# Nanobody substitutions against 2-hydroxy-3-oxopropionate reductase

Target, from Pseudomonadota (possibly one domain of the enzyme): MGPHGAGQLAKLANQMIVGITIGAVAEALLLAERGGADPAKVREALRGGFADSRILEVHGQRMVERDFAKRAAITVQIKDLRNALTTGAELGFDAPITQLFEQLYRSAADHGWADADHAGLWLELARRNGMK

Starting nanobody (VHH): QVQLQESGGGLVQAGGSLRLSCAASGNVSSITWMGWYRQAPGKEREFVAGILSDLTNYADSVKGRFTISRDNAKNTVYLQMNSLKPEDTAVYYCAADLIGGDEHYWGQGTQVTVSS

Predicted complex (target, then binder):
Amino acid sequence: MGPHGAGQLAKLANQMIVGITIGAVAEALLLAERGGADPAKVREALRGGFADSRILEVHGQRMVERDFAKRAAITVQIKDLRNALTTGAELGFDAPITQLFEQLYRSAADHGWADADHAGLWLELARRNGMK
Amino acid sequence: QVQLQESGGGLVQAGGSLRLSCAASGNVSSITWMGWYRQAPGKEREFVAGILSDLTNYADSVKGRFTISRDNAKNTVYLQMNSLKPEDTAVYYCAADLIGGDEHYWGQGTQVTVSS
């Protein structure tokens, strides 16, 4: 049997990478900020290197500016990661990173950020660390 | 370990205003987030408003009518509720989260009843 739903699987892979990378960027910028670095300068210093990504560029800027107005809602990100976990279970695949991030996005929604942009996972990580 | 004490609930006519208060005591220096939730009879508890440092957010149903604020010196958050509607009738709960935790600490709740 050839690849069943190859386009759908590619979309799931995309949504996993986007959702996870947003969290990685948010956590890294928050850590740097906790240590006294200017997150805007950290973001620019990472551009062009292996840590660079479209997510660092676009969503990282939203985090630096604290602009979490909805463009793609956290509720949508939760749904997409849940779909990836469900498909993984059907395929016998364990996705621990996706599972962790689905839980983090759900916690953000529980704190009233369900309709914030998915870059707003930053708010959940900031909340966990007592940062602003 | 944090204790939360809500106050300010009551009966009010539609279009009226109330201000709820939630005073925190105990390990208050570890609080990273505070918010308000509400539960109407037969419904699930739902988010109303939250405050993270100087960042506030609101449920769509209360935006423009409710304002959350806090007084750090008193370890107290407030919910100013204006233009109240009968649909706002619920028990209102204060919640607090500590650094690193996923668990809400809850107050006992205060009843708000909005009559038509």
């Amino acid at each position: 049997m050839g690849p069943h739903g190859a386009g759908q699987l590619a979309k799931l892979a995309n949504q996993m990478i986007v959702g996870i990378t947003i969290g990685a960027v948010a956590e890294a910028l928050l850590l740097a900020e906790r240590g006294g670095a200017d997150p805007a300068k950290v973001r620019e210093a990472l551009r062009g290197g292996f840590a660079d990504s479209r997510i660092l560029e676009v969503h990282g800027q939203r985090m630096v500016e604290r602009d979490f107005a909805k463009r793609a809602a956290i509720t949508v990100q939760i749904k997409d990661l849940r779909n990836a976990l469900t498909t993984g279970a059907e395929l016998g695949f364990d996705a621990p990173i996706t599972q962790l991030f689905e839980q983090l996005y759900r916690s953000a929604a529980d704190h009233g950020w369900a309709d914030a942009d998915h870059a707003g996972l930053w708010l959940e990580l900031a909340r966990r660390n007592g940062m602003k | 370990q944090v204790q939360l004490q809500e106050s300010g609930g009551g009966l009010v006519q539609a279009g009226g205003s109330l201000r709820l208060s939630c005073a925190a005591s105990g390990n208050v220096s570890s609080i990273t987030w505070m918010g308000w939730y509400r539960q109407a009879p037969g419904k699930e508890r739902e988010f109303v408003a939250g405050i993270l440092s100087d960042l506030t957010n609101y449920a769509d149903s209360v935006k423009g009518r409710f304002t959350i604020s806090r007084d750090n010196a008193k370890n107290t958050v407030y919910l100013q509720m204006n233009s109240l509607k009968p649909e706002d009738t619920a028990v209102y709960y204060c919640a607090a989260d500590l650094i690193g935790g996923d668990e809400h600490y809850w107050g006992q709740g205060t009843q708000v009843t909005v009559s038509s």

The site centered on the target's C-terminal region: helical D110, H111, L123 and A126 to N129, plus loop residues G112, W113 and G130 to K132. Target R34 and R66 lay nearby. Numbering is sequential along each chain and follows no antibody scheme.

All structures and binding outcomes here were estimated computationally, and none was measured. Each trial modified the incumbent, the best design up to that point.

## Trial 1: S53T+L55G+D97Y

In the binder's CDR2, S53 rested against target K132 and L55 grazed L123. In CDR3, D97 hydrogen-bonded to target H111 and formed a salt bridge with R127.

Binding probably deteriorated sharply for this variant. It had no reliable pose, so crowding by the tyrosine was only one possible cause. The starting design remained the incumbent.

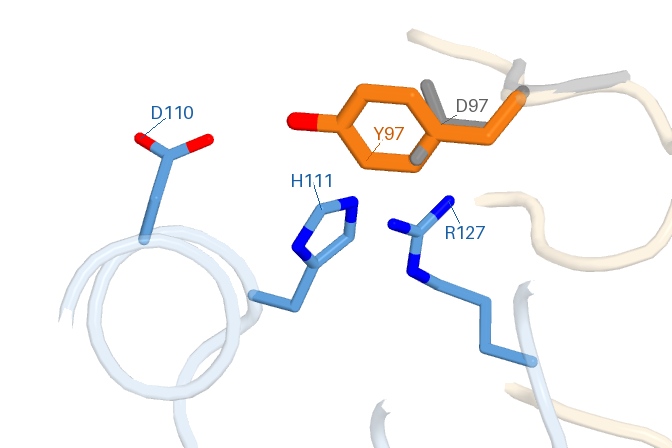
D97Y overlaid on the earlier pose near target D110, H111 and R127, with the old side chain gray, the new one orange and target residues blue. Throughout, dashed lines are the polar contacts of just the one model drawn; only those that persist from model to model count as bonds in the text.

## Trial 2: S53E+D97S+I99R

Binder S53 and D97 began with the same contacts, while I99 in CDR3 lay against target N129.

The binder's predicted hold tightened greatly, making this the incumbent. E53 and R99 kept their predecessors' partners. S97 gave up the salt bridge but still bonded to target H111, while binder T32 and the L98 backbone gained hydrogen bonds to target R127. The smaller serine may have let the loops settle around that arginine, though no substitution was isolated.

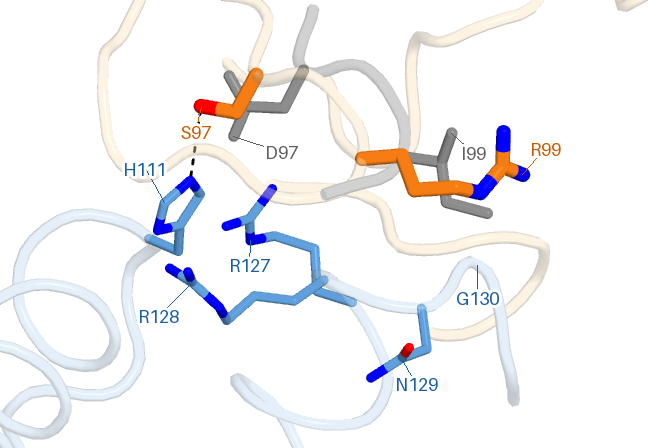
I99R and D97S with target H111 and R127 to G130.

## Trial 3: W33M

Binder W33, in CDR1, packed against target H111, W113 and R127 and hydrogen-bonded to the H111 backbone.

W33M was expected to lower affinity and was dropped. Methionine reached the same partners but lost the hydrogen bond. A flexible chain probably filled this space less well than a broad, rigid indole.

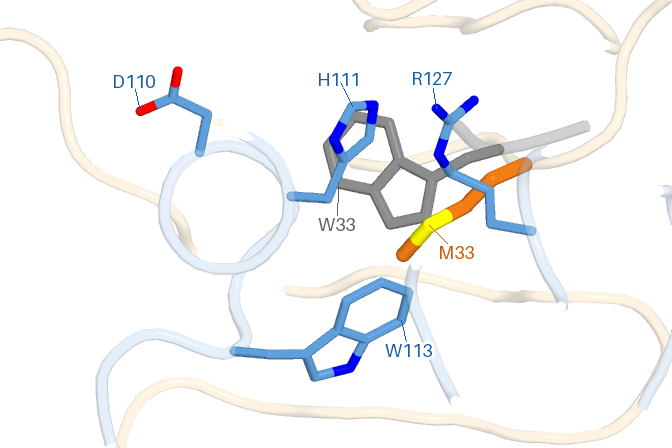
W33M with target D110, H111, W113 and R127.

## Trial 4: N57Q+R99N+D102E

Binder N57, in CDR2, bonded to the target's G112 backbone, and R99 touched N129. In CDR3, D102 bonded to target S107 and paired with R128, close to the like-charged E124.

The prediction was much worse binding, and the incumbent stayed. Although N57Q and D102E each added only a methylene, no dependable pose emerged to show which substitution mattered.

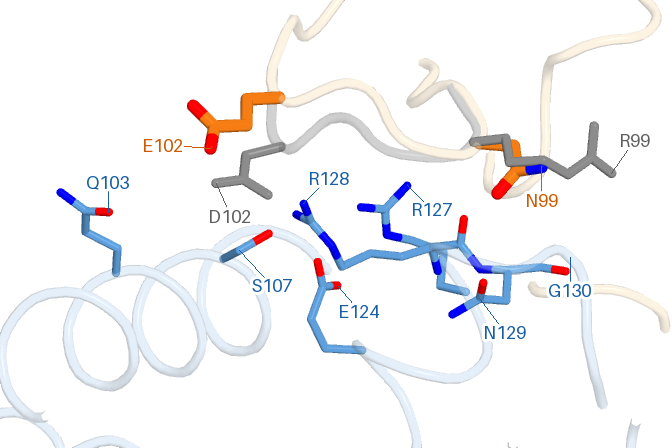
D102E and R99N overlaid on the earlier pose near target S107, E124, R128 and N129.

## Trial 5: E53I

Binder E53 leaned on target K132 without forming a salt bridge.

The variant's affinity probably rose above the incumbent's, and it took over. Isoleucine kept K132 and added target M131, suggesting that nonpolar contact with the target's tail helped.

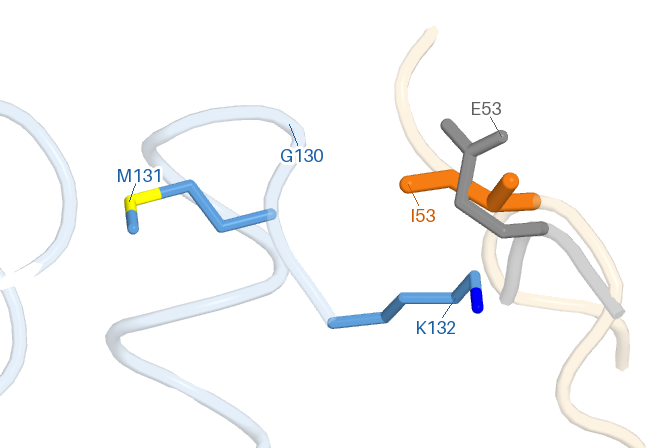
E53I with target G130, M131 and K132.

## Trial 6: H104D

Binder H104, in CDR3, bonded to the target's D110 backbone and packed against H111.

Carrying H104D, the binder was predicted to bind like the incumbent, which stayed. Aspartate bonded to target H111 and formed a salt bridge with R127, but binder T32 lost contacts with that arginine. Gains and losses apparently balanced.

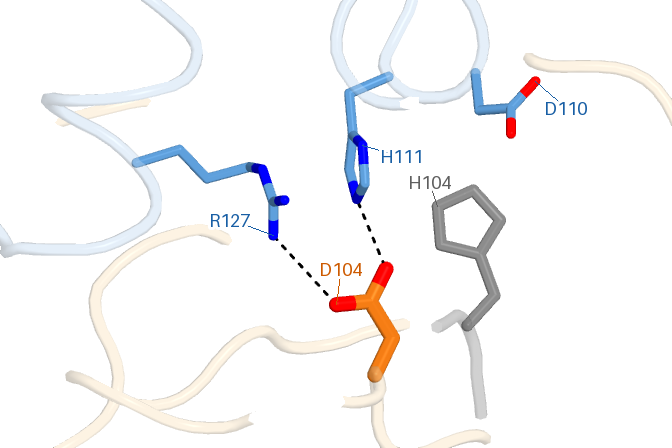
H104D with target D110, H111 and R127.

## Trial 7: I53E+L55I+H104D

Binder I53 covered target M131 and K132, L55 only brushed L123, and H104 met D110 and H111.

Binding probably improved, and this variant became the incumbent. I55 packed against target L123 and M131, E53 retained M131, and binder L52 gained A126 and M131. D104 again paired with target R127. Since E53I had helped and H104D alone had been neutral, better hydrophobic packing from L55I was a plausible explanation, but it was never tested alone.

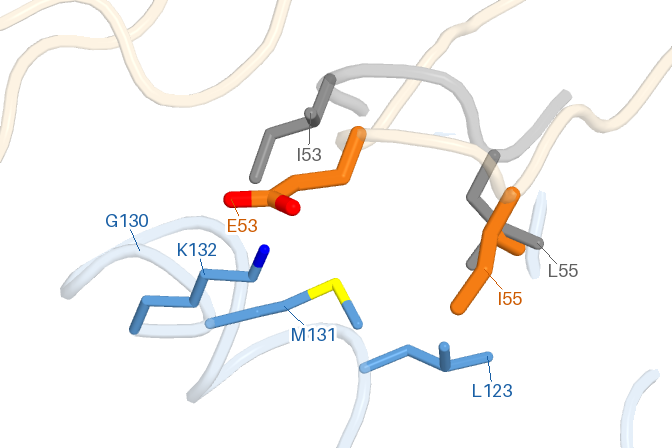
I53E and L55I with target L123, G130, M131 and K132.

## Trial 8: W33Y+N57I+R99Q

Binder W33 lay against target H111 and R127, while N57 bonded to the H111 and G112 backbones and touched W113. R99 bonded to the target's N129 backbone and contacted R34 despite their like charges.

The modelled hold loosened greatly, and the variant was discarded. Y33 gained a bond to the target's H111 backbone, but I57 and Q99 lost their predecessors' hydrogen bonds, and I55 left target L123. Any of these losses might have contributed.

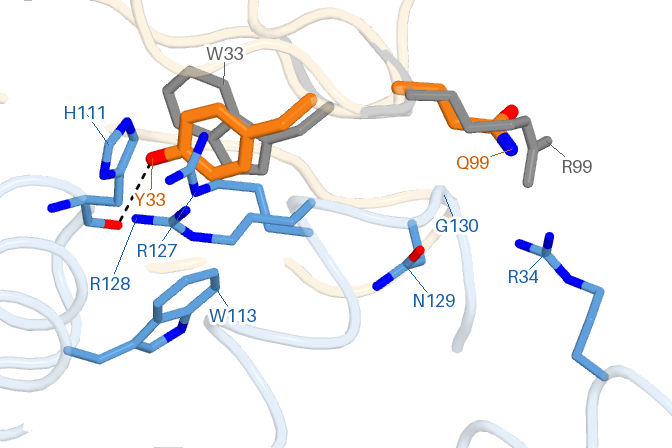
W33Y and R99Q with target R34, H111, W113, R127 and N129.

## Trial 9: D104Y

Binder D104 hydrogen-bonded to target H111 and formed a salt bridge with R127.

D104Y was expected to lower affinity substantially and was rejected. Tyrosine bonded to target H111 and the D110 backbone, but the salt bridge vanished, and binder L52 and E53 slipped off target M131. Histidine had managed without that bridge earlier, so disturbed CDR2 packing may have been part of the cost.

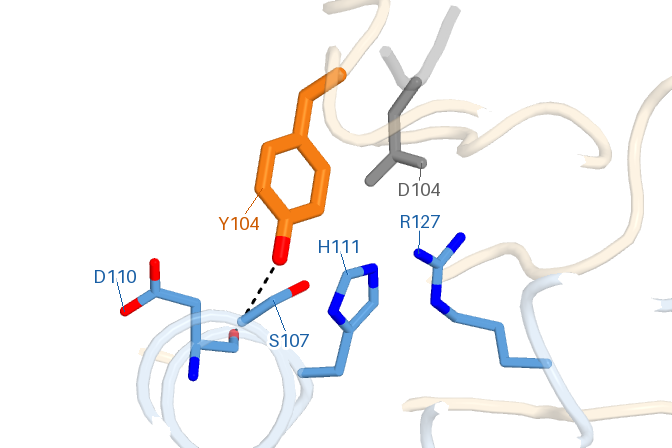
D104Y with target S107, D110, H111 and R127.

## Trial 10: D54Q

Binder D54, in CDR2, made only glancing contact with target R66.

The computed verdict was essentially no difference in binding, so D54 stayed. Glutamine found no lasting partner, consistent with a peripheral position.

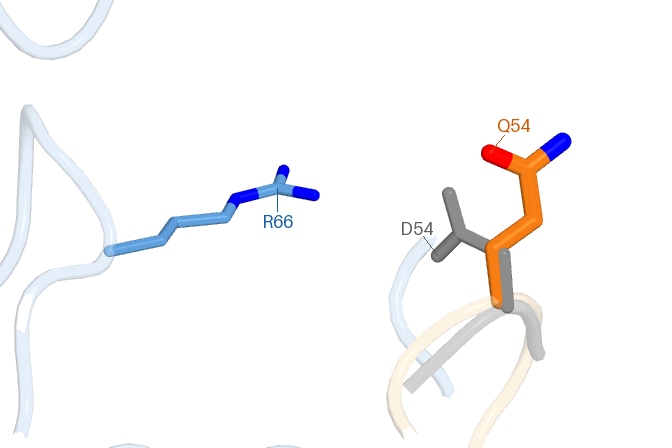
D54Q with target R66.

## Trial 11: D54W+I55Y+D104W

Binder D54 skimmed target R66, I55 sat against L123 and M131, and D104 engaged H111 and R127.

Affinity probably sank below that of the incumbent, which was kept. W54 reached target R66, W122 and K132, and W104 lay on D110 and H111. However, the salt bridge went, and binder positions 52, 53 and 55 all lost target M131. The added aromatic surface apparently did not compensate.

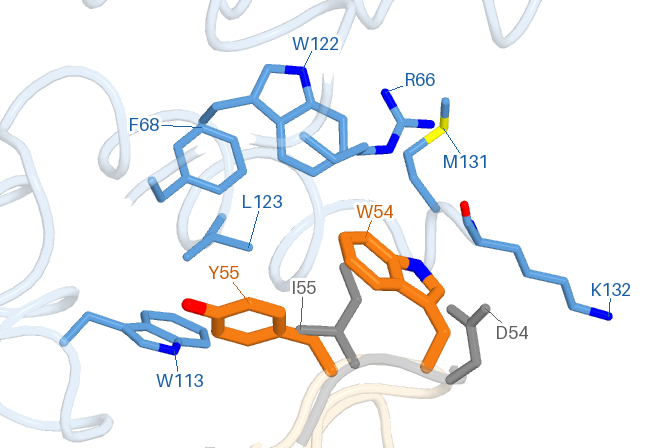
I55Y and D54W with target R66, W122, L123, M131 and K132.

## Trial 12: S97K

Binder S97 now nestled against target R127 and hydrogen-bonded to it.

Carrying S97K, the binder was predicted to bind far worse than the incumbent, and serine stayed. No credible pose was found. A long, positive side chain beside the target's arginine probably brought both crowding and repulsion.

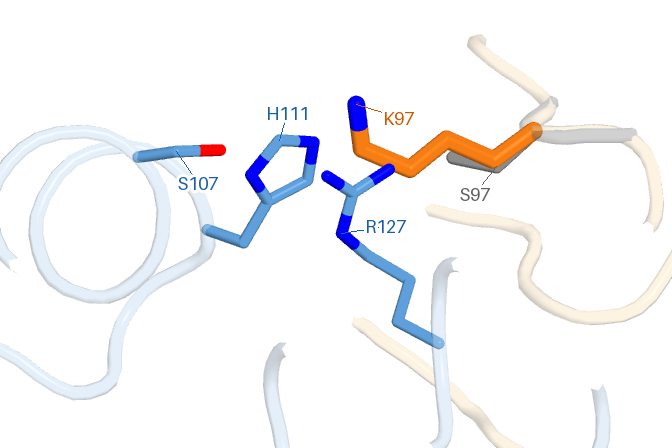
S97K overlaid on the earlier pose near target S107, H111 and R127.

## Trial 13: S97M+G100S+D104Y

Binder S97 and D104 both engaged target R127, D104 also bonded to H111, and G100 in CDR3 shared a main-chain hydrogen bond with R128.

Binding probably deteriorated severely, and the variant, which lacked a trustworthy pose, was dropped. D104Y had been costly alone, so the effects of the other substitutions remained unclear.

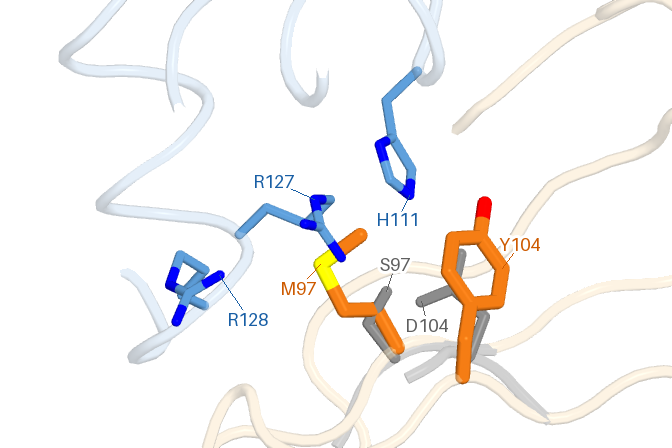
S97M and D104Y overlaid on the earlier pose near target H111, R127 and R128.

## Trial 14: W33E+R99D+D104L

Binder W33 and D104 each contacted target H111 and R127, while R99 met R34 and N129.

The predicted hold loosened drastically, leaving the incumbent in place. The pose was too uncertain to interpret, but removing both the indole and the carboxylate from around target R127 could have been responsible.

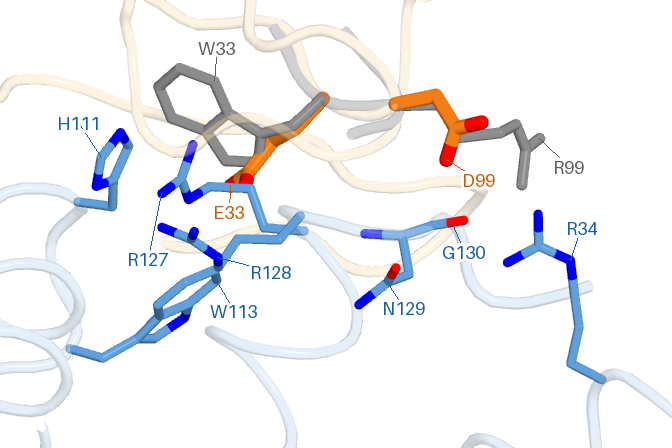
R99D and W33E overlaid on the earlier pose near target R34, H111, R127 and N129.

## Trial 15: R99E+G100R+D104T

Binder R99 and G100 bonded to the backbones of target N129 and R128, respectively, and D104 held H111 and R127.

These substitutions were expected to lower affinity steeply and were not kept. R100 preserved the main-chain bond, but E99 lost its bond to target N129 and did not pair with R34. T104 scarcely reached target H111, and S97 lost its bond to R127. The weakened polar network offered a likely explanation.

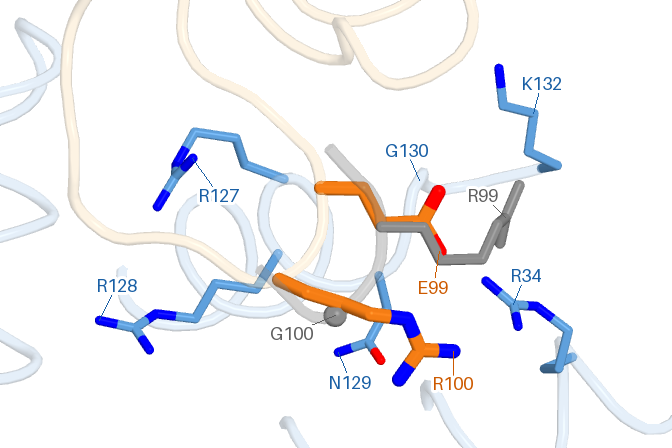
R99E and G100R with target R34, R127, R128 and N129.

## Trial 16: L52I+I55R+D104E

In CDR2, binder L52 packed against target W113, A126 and M131, and I55 against L123 and M131. D104 bonded to target H111 and R127.

The prediction was far poorer binding, so the incumbent stood. E104 preserved aspartate's interactions, but I52 lost target W113 and A126, and R55 abandoned L123 and M131 for K132. This pointed to disrupted hydrophobic packing, though neither CDR2 substitution was isolated.

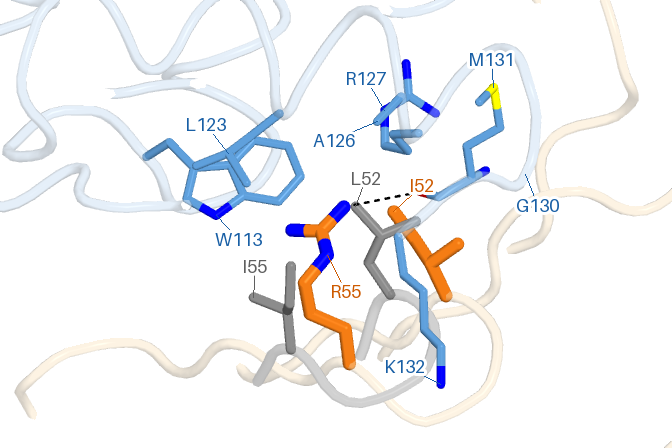
L52I and I55R with target W113, L123, A126, M131 and K132.

## Trial 17: N57S

Binder N57 bonded to the backbones of target H111 and G112 and touched W113.

Affinity probably stayed level with the incumbent's, and N57 was retained. Serine hardly reached those residues, suggesting that asparagine's hydrogen bonds contributed little overall.

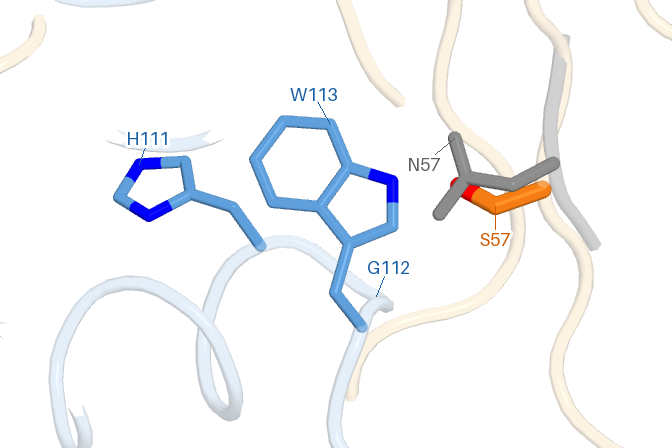
N57S with target H111, G112 and W113.

## What the predictions favor

The best design came from trial 7 and carried S53E+L55I+D97S+I99R+H104D. It had a confidently modelled interface and was predicted to bind far better than the start.

Final sequence: QVQLQESGGGLVQAGGSLRLSCAASGNVSSITWMGWYRQAPGKEREFVAGILEDITNYADSVKGRFTISRDNAKNTVYLQMNSLKPEDTAVYYCAASLRGGDEDYWGQGTQVTVSS

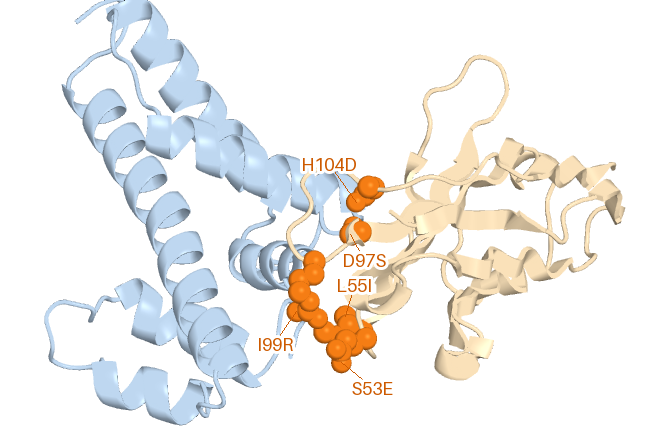
The final complex, with the target pale blue, the binder pale orange and side chains differing from the start as orange spheres.

Around target H111 and R127, the predictions favored tryptophan at binder position 33, a small polar serine at 97, and aspartate at 104, where histidine had earlier done as well. Binder T32, Y37, G100 and R99 bonded to the target backbone. Every variant replacing R99 fared much worse, though always alongside other substitutions.

At the target's hydrophobic patch of W113, L123, A126 and M131, the predictions favored the branched aliphatic side chains of binder L52 and I55. Position 53 also reached target M131, with either isoleucine or glutamate. Position 54 tolerated glutamine, and 57 tolerated serine.

The clearest things to avoid were methionine at 33, lysine at 97 and tyrosine at 104, each predicted to weaken binding on its own. Combinations that put other large residues at 97 or pulled CDR2 off the hydrophobic patch were also disfavored.